Scientist: The target is an HPt domain-containing protein, possibly just one domain of it: MIYNLDKINEMAEGDMDFINSVISVFLDEVPQDLEGLEAALGQQNYEQVYQLAHKIKPNVDLLGMEQTRAVALQIETLGKNEANMNEIQAVFPVLKKDIHQVVSELKKDFNL

The starting nanobody, numbered sequentially like the target, is: EVQLVESGGGLVQAGGSLRLSCVASGITISDDFMAWYRQPPGNERDWVATIYYEIKFYADSVKGRFTVSRDNAKNTLYLQMNSLEPEDTATYYCWDRDNRIWGQGTLVTVSS

Modelled complex:
């Protein structure tokens, strides 16, 4: 399991409505943001790379995905600096793999 | 001194609108995990909405009617409440998780 709920359980104080909202927002938005980020890489659009990595980062953070958060931060920083599209493209597959894995796990674990 | 001060509560008719404000002093709330909670009379405190970075989460009971937002320049968190119902009657509290501080609350009463 690539994710854990420890952080959002602490935040929720046992409120499942909040936890379910976090899962729902992730599944509704992050796959689309990932596809947009991939398209921005193909277009060498640094601004969109920055904006989409910035948006993805807090979502994976809430699910306790610390290494995935670090990769998102790296992509965000490189996009903001408008440098080294090749370096972004080299690390992007790690982000894509982790997000695809967590989407699969969340759907399984929450019967979606 | 670090504090959160809610305002904007009051008596409103069903179907009406209110905007709550939560002004922070002694801290900067940009990017903080912040939330609105409410405590109906004689009941437990319920989660209402959360903002983290630009990501927003809502309880099912308020989704589509309430909007959380943050104005970094004014160091203020807002809750726009539309289409109010008598069940929305509660004391509303602002919470900043990063600084572990609660506001004192503002009372909202929705009459039929």

All structures and binding outcomes here are computed predictions, not measurements.

What do Y52W, I55L and R97G do to the nanobody?

Colleague: Predicted affinity increases, and this candidate becomes the working design. In CDR2, Trp52 gives up tyrosine's hydrogen bond to the target's Asp61 but spreads across Lys7, Pro58, Asp61 and Leu62. Leu55 keeps the contacts with the target's Pro58 and Asn59. In CDR3, Gly97 forfeits a salt bridge to the target's Glu10, while the binder's Trp95 and Arg100 gain hydrogen bonds to the target backbone. Broader packing may help, but no mutation can be credited alone.

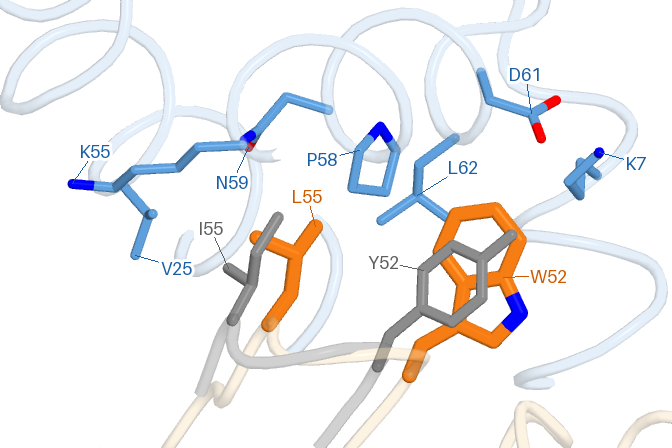
Y52W and I55L near the target's Lys7, Pro58, Asn59, Asp61 and Leu62, with old side chains gray, new ones orange and target residues blue. The close-ups each come from a single predicted structure, whose polar contacts are dashed; the text counts only contacts that most of the models share.

Scientist: What happens with T50W and W52R, both in CDR2?

Colleague: The candidate is a far poorer predicted binder, with no reliable pose. Thr50 normally rests against the target's Phe18, where tryptophan may be too bulky, and Arg52 would bring a charge to the nonpolar Pro58 and Leu62.

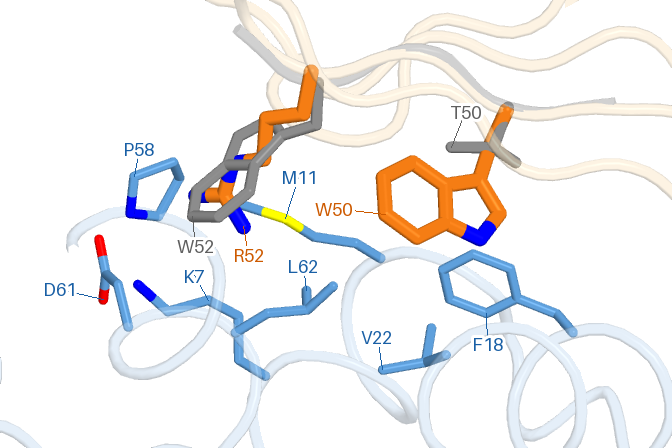
W52R and T50W overlaid on the earlier pose, near the target's Phe18, Pro58 and Leu62.

Scientist: And F33E, T50K and G97S?

Colleague: The modelled interaction gets much weaker. Phe33 in CDR1 covers the target's Met11, Ala12 and Phe18, whereas glutamate reaches only Met11. Lys50 stays against Phe18 and hydrogen-bonds to the Met11 backbone, and Ser97 just grazes the target's Glu13. Burying charges in this greasy patch probably costs more than the new hydrogen bonds return.

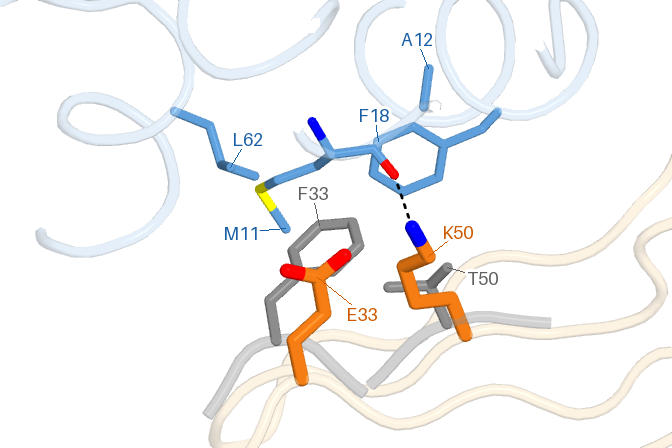
F33E and T50K beside the target's Met11, Ala12 and Phe18.

Scientist: How about E54Q and F57N in CDR2, with R100N in CDR3?

Colleague: Predicted affinity decreases sharply, and the nanobody docks differently. Gln54 loses the hydrogen bond to the target's His54, and Asn100 the one to its Glu10 backbone. Phe57 spans the target's Phe18, Ser21, Val22, Val25 and Leu62, but asparagine keeps only Phe18 and bonds to the Met11 backbone. A small amide seems a poor substitute for that ring.

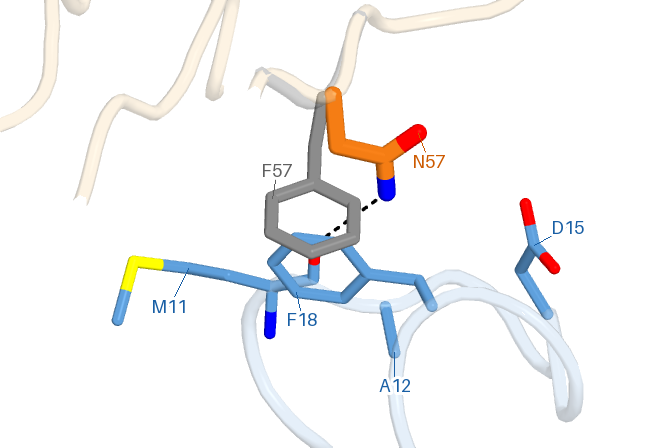
F57N, with the old binder overlaid on the new pose, near the target's Met11 and Phe18.

Scientist: What about W95H and D98I in CDR3?

Colleague: This candidate is expected to be a stronger binder, and it takes over as the working design. His95 trades a hydrogen bond to the target's Met11 backbone for packing against Glu13. Ile98, like the aspartate, only brushes Met11. The binder's Phe33 now reaches Leu62, and its framework Tyr37 bonds to the Ala12 backbone. Removing a negative charge may suit this acidic stretch of the target, though the contacts don't settle the cause.

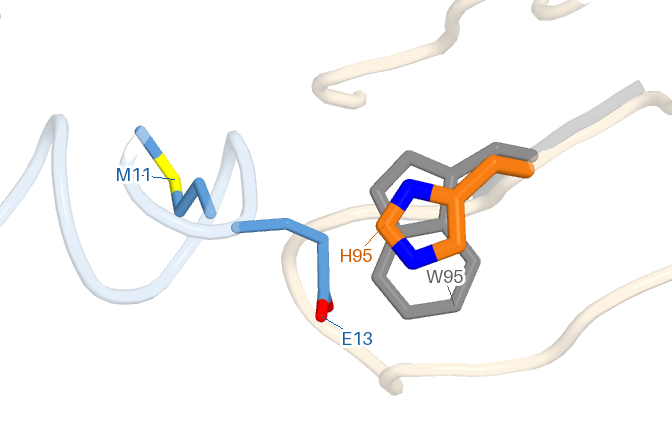
W95H beside the target's Met11 and Glu13.

Scientist: Suppose we take F57V, Y58L and I98L?

Colleague: They are predicted to destabilize the complex severely, and no dependable pose emerges. The binder's Tyr58 and Ile98 make only glancing contact, so suspicion falls on Val57, which is probably too short to bridge the target's Phe18, Val25 and Leu62.

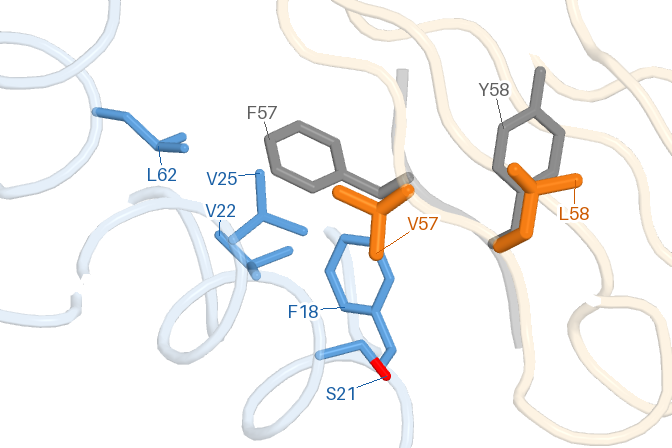
F57V and Y58L near the target's Phe18, Ser21, Val22, Val25 and Leu62.

Scientist: What comes of F33M, W52Y and F57S?

Colleague: Predicted affinity falls steeply, leaving no trustworthy pose. All three original rings touch the target's Leu62, and both phenylalanines also meet its Phe18. Replacing those two with flexible methionine and tiny serine plausibly dismantles the hydrophobic core of the interface.

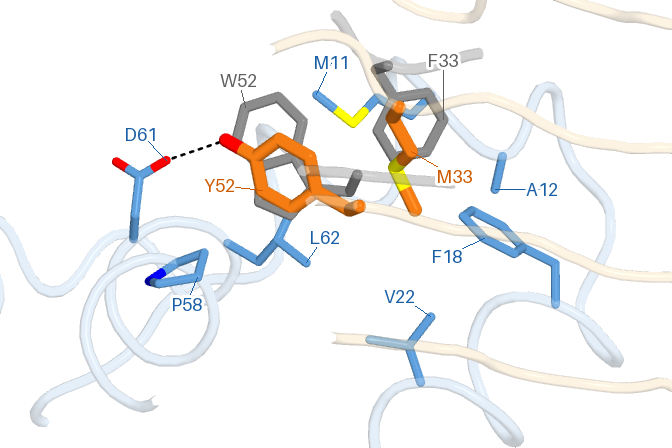
F33M and W52Y near the target's Met11, Phe18, Pro58 and Leu62.

Scientist: And F33G with F57L?

Colleague: The modelled interaction gets weaker. Gly33 hardly reaches the target's Met11, though the binder's Trp52 now packs there. Leu57 holds the target's Phe18, Val22 and Val25 but lets go of Ser21 and Leu62. Leucine's nonpolar bulk may preserve part of the ring's role.

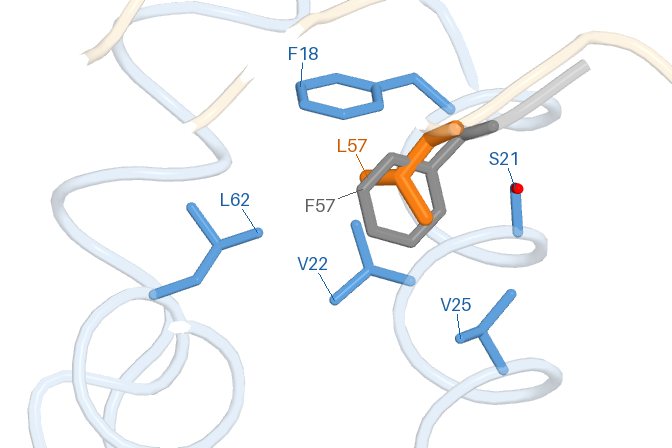
F57L against the target's Phe18, Ser21, Val22, Val25 and Leu62.

Scientist: How do W52Y, H95W and R100K fare?

Colleague: Predicted affinity is essentially unchanged, so the working design stays. Tyr52 still covers the target's Pro58 and Leu62, exchanging a hydrogen bond to the Pro58 backbone for one to Asp61. Trp95 regains its bond to the target's Met11 backbone, and Lys100 forms a salt bridge with Glu10. These look like equivalent arrangements, although gains and losses could be cancelling.

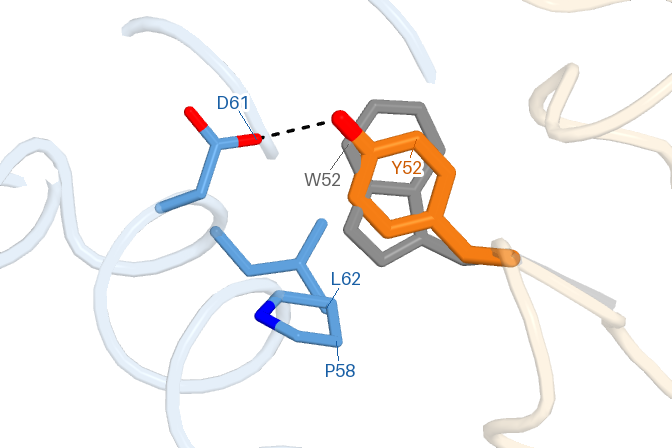
W52Y beside the target's Pro58, Asp61 and Leu62.

Scientist: What about F33M, G97S and R100E?

Colleague: That makes a much poorer predicted binder, without a credible pose. Methionine may not match the flat face that Phe33 presents to the target's Met11, Ala12, Phe18 and Leu62. Ser97 adds bulk near Met11, and Glu100 could repel the target's Glu10.

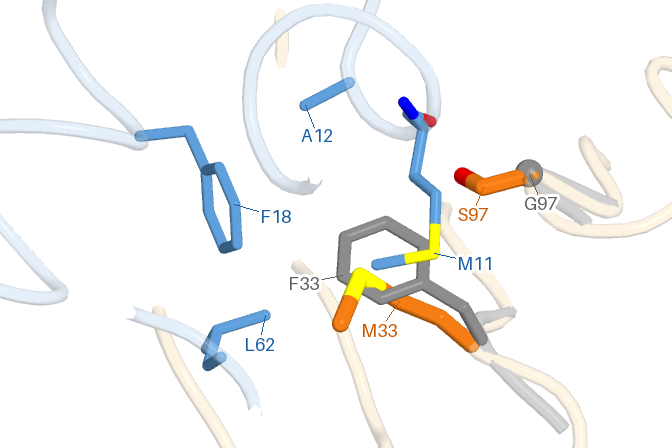
F33M and G97S overlaid on the earlier pose, near the target's Met11, Ala12 and Phe18.

Scientist: What is the effect of F33I and T50R?

Colleague: The pair is predicted to destabilize the complex greatly, and its placement is uncertain. Both positions face the target's Phe18. Branched isoleucine has a different shape from the ring, and a long, charged arginine probably fits badly where the compact threonine sits.

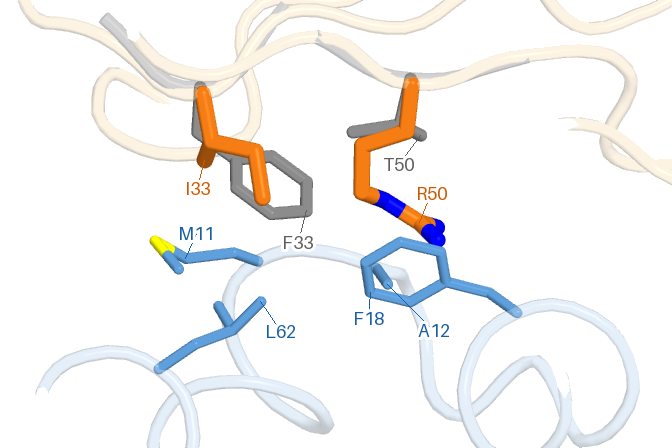
F33I and T50R overlaid on the earlier pose, near the target's Met11, Phe18 and Leu62.

Scientist: And W52Y, E54S and F57N, all in CDR2?

Colleague: The candidate is expected to be a far weaker binder. Tyr52 keeps its packing and bonds to the target's Asp61, while Ser54 loses the bond to His54. Asn57 hydrogen-bonds to the target's Ser21 but abandons Val22, Val25 and Leu62. Since Tyr52 is tolerated elsewhere, the other mutations are likelier causes, and polar bonds apparently don't make up for the lost packing.

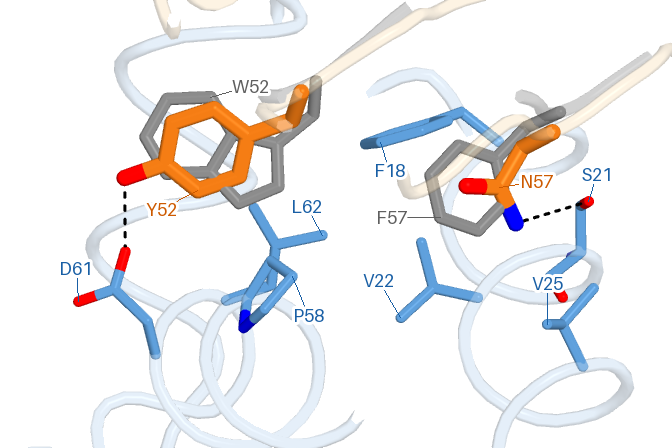
F57N and W52Y near the target's Ser21, Val22, Val25, Asp61 and Leu62.

Scientist: What do F33S and Y58F give?

Colleague: A large decrease in predicted affinity. Of the target's Met11, Ala12, Phe18 and Leu62, Ser33 retains only Met11. The binder's Trp52 also picks up Met11 but leaves Pro58. Phe58 skims the target's Ser21 just as tyrosine does, so the missing ring at 33 is the more plausible explanation.

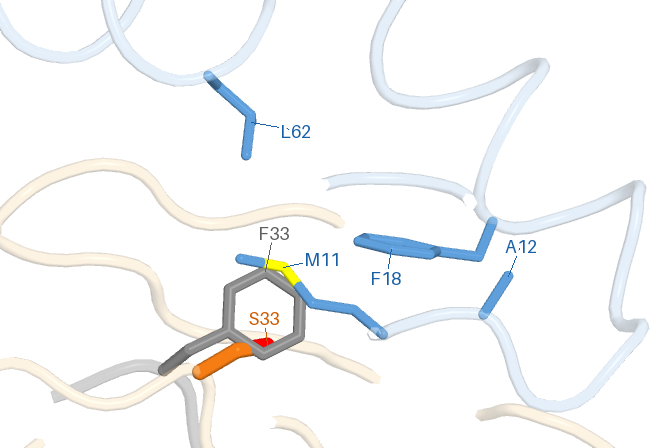
F33S facing the target's Met11, Ala12, Phe18 and Leu62.

Scientist: How about Y53L, E54H and Y58G?

Colleague: The modelled interaction becomes far weaker, with no convincing pose. The candidate gives up Tyr53's ring against the target's Pro58 and Glu54's hydrogen-bonding carboxylate at His54. Glycine at 58 might also loosen CDR2, but these effects can't be separated.

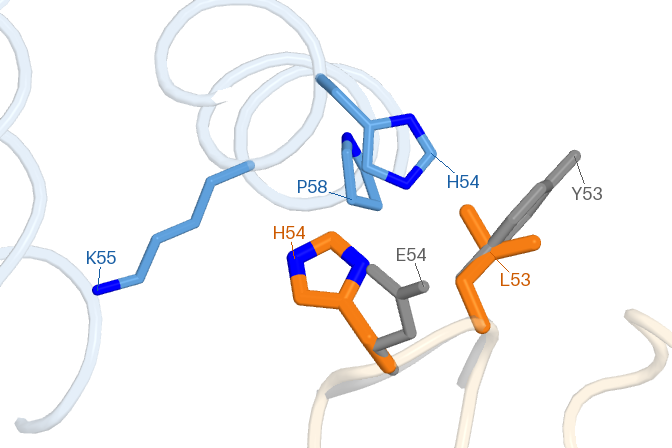
Y53L and E54H overlaid on the earlier pose, near the target's His54, Lys55 and Pro58.

Scientist: And W52I, Y53F and L55Q?

Colleague: Predicted affinity drops heavily, and the pose is unresolved. All three original residues lie against the target's Pro58. Proline stacks well with aromatic rings, so losing Trp52 may matter, as may swapping nonpolar Leu55 for a polar amide.

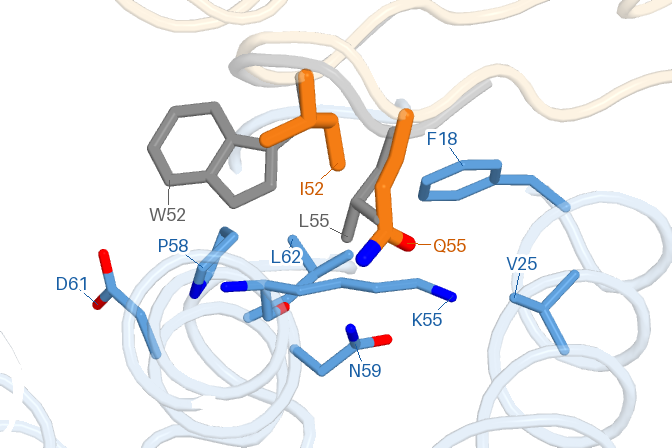
W52I and L55Q overlaid on the earlier pose, near the target's Pro58, Asn59 and Leu62.

Scientist: What happens with Y58T and I98L?

Colleague: The modelled interaction is about as strong as before, and the working design stands. Thr58 remains on the fringe by the target's Ser21. Leu98 settles against its Met11, while the binder's His95 loses Glu13. This tolerance strengthens the suspicion that F57V drives the earlier loss with Y58L and I98L.

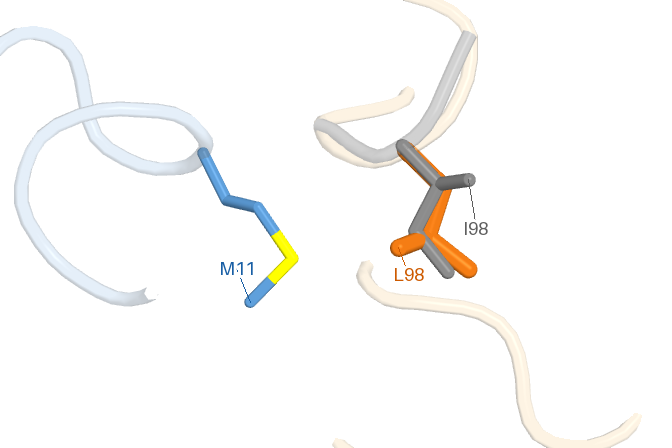
I98L next to the target's Met11.

Scientist: And W52Y with G97R?

Colleague: This one is a poorer predicted binder. Tyr52 again bonds to the target's Asp61. Arg97 lies against Met11 and bonds to its backbone, but the binder's Phe33 and Tyr37 both lose the target's Ala12, and His95 loses Glu13. Arginine's bulk may be displacing its neighbours, though this pairing doesn't isolate it.

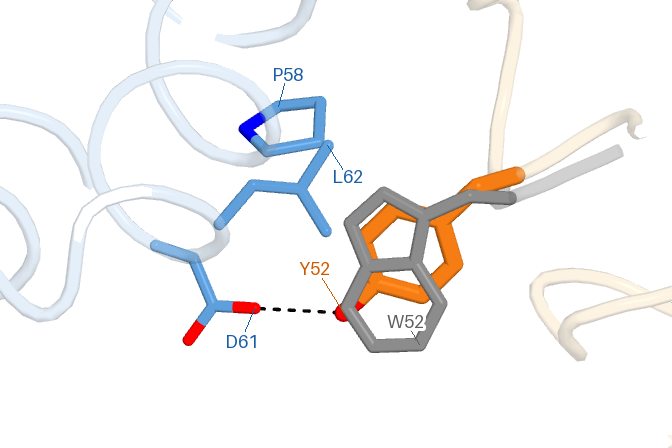
W52Y near the target's Pro58, Asp61 and Leu62.

Scientist: What about T50K, W52Q and G97Y?

Colleague: They are predicted to destabilize the complex badly, and no reliable pose remains. Lysine would put a charge beside the target's Phe18, glutamine removes the ring covering Pro58 and Leu62, and tyrosine may crowd Glu10 and Met11.

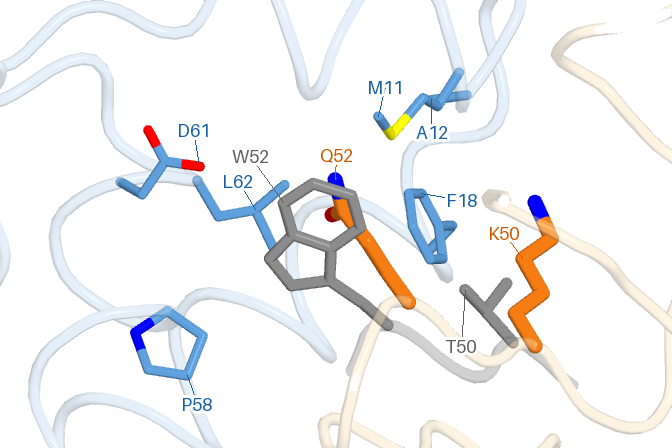
W52Q and T50K overlaid on the earlier pose, near the target's Phe18, Pro58 and Leu62.

Scientist: How do F57Y, Y58D and H95W turn out?

Colleague: Predicted affinity increases, making this the new working design. Tyr57 preserves the ring's contacts with the target's Phe18, Ser21, Val22, Val25 and Leu62, while Asp58 stays peripheral. Trp95 exchanges packing on the target's Glu13 for a hydrogen bond to the Met11 backbone, and the binder's Arg100 bonds to the Glu10 backbone again. Those bonds may help, but Trp95 also appears in a neutral candidate, so the source of the gain is unclear.

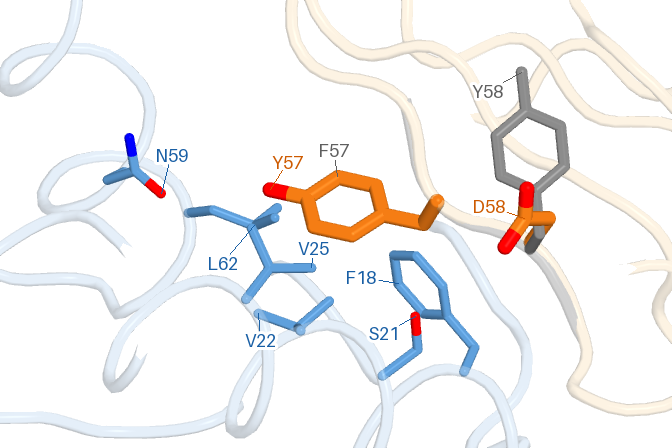
F57Y and Y58D near the target's Phe18, Ser21, Val22, Val25 and Leu62.

Scientist: Which design comes out best overall?

Colleague: That last candidate, a far better predicted binder than the start, with a confidently modelled interface. It carries Y52W, I55L, F57Y, Y58D, R97G and D98I, with position 95 back to tryptophan: EVQLVESGGGLVQAGGSLRLSCVASGITISDDFMAWYRQPPGNERDWVATIWYELKYDADSVKGRFTVSRDNAKNTLYLQMNSLEPEDTATYYCWDGINRIWGQGTLVTVSS

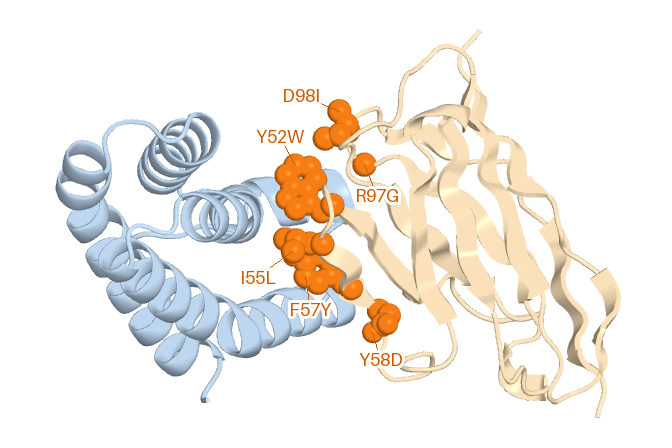
The final complex, with the target pale blue, the binder pale orange and side chains that differ from the start as orange spheres.

Scientist: So what does this target want from a binder?

Colleague: The predictions favor aromatic rings over the hydrophobic surface formed by its Met11, Phe18, Val22, Val25, Pro58 and Leu62. On the binder, that means phenylalanine at 33, phenylalanine or tyrosine at 57, and tryptophan or tyrosine at 52. The framework's Trp47 and a compact Thr50 also meet the target's Phe18, while Tyr53 and Leu55 flank its Pro58.

Around that core, the best design hydrogen-bonds through Glu54 to the target's His54, and through Trp95 and Arg100 to the backbone of its Met11 and Glu10. Glycine at 97 and an aliphatic residue at 98 accompany the best predictions, and position 58 accepts several side chains.

The predictions disfavor losing the rings at 33, 52 or 57, placing bulky or charged residues at 50, and trading core packing for hydrogen bonds. Since the mutations all come in groups, these preferences are inferred from recurring patterns.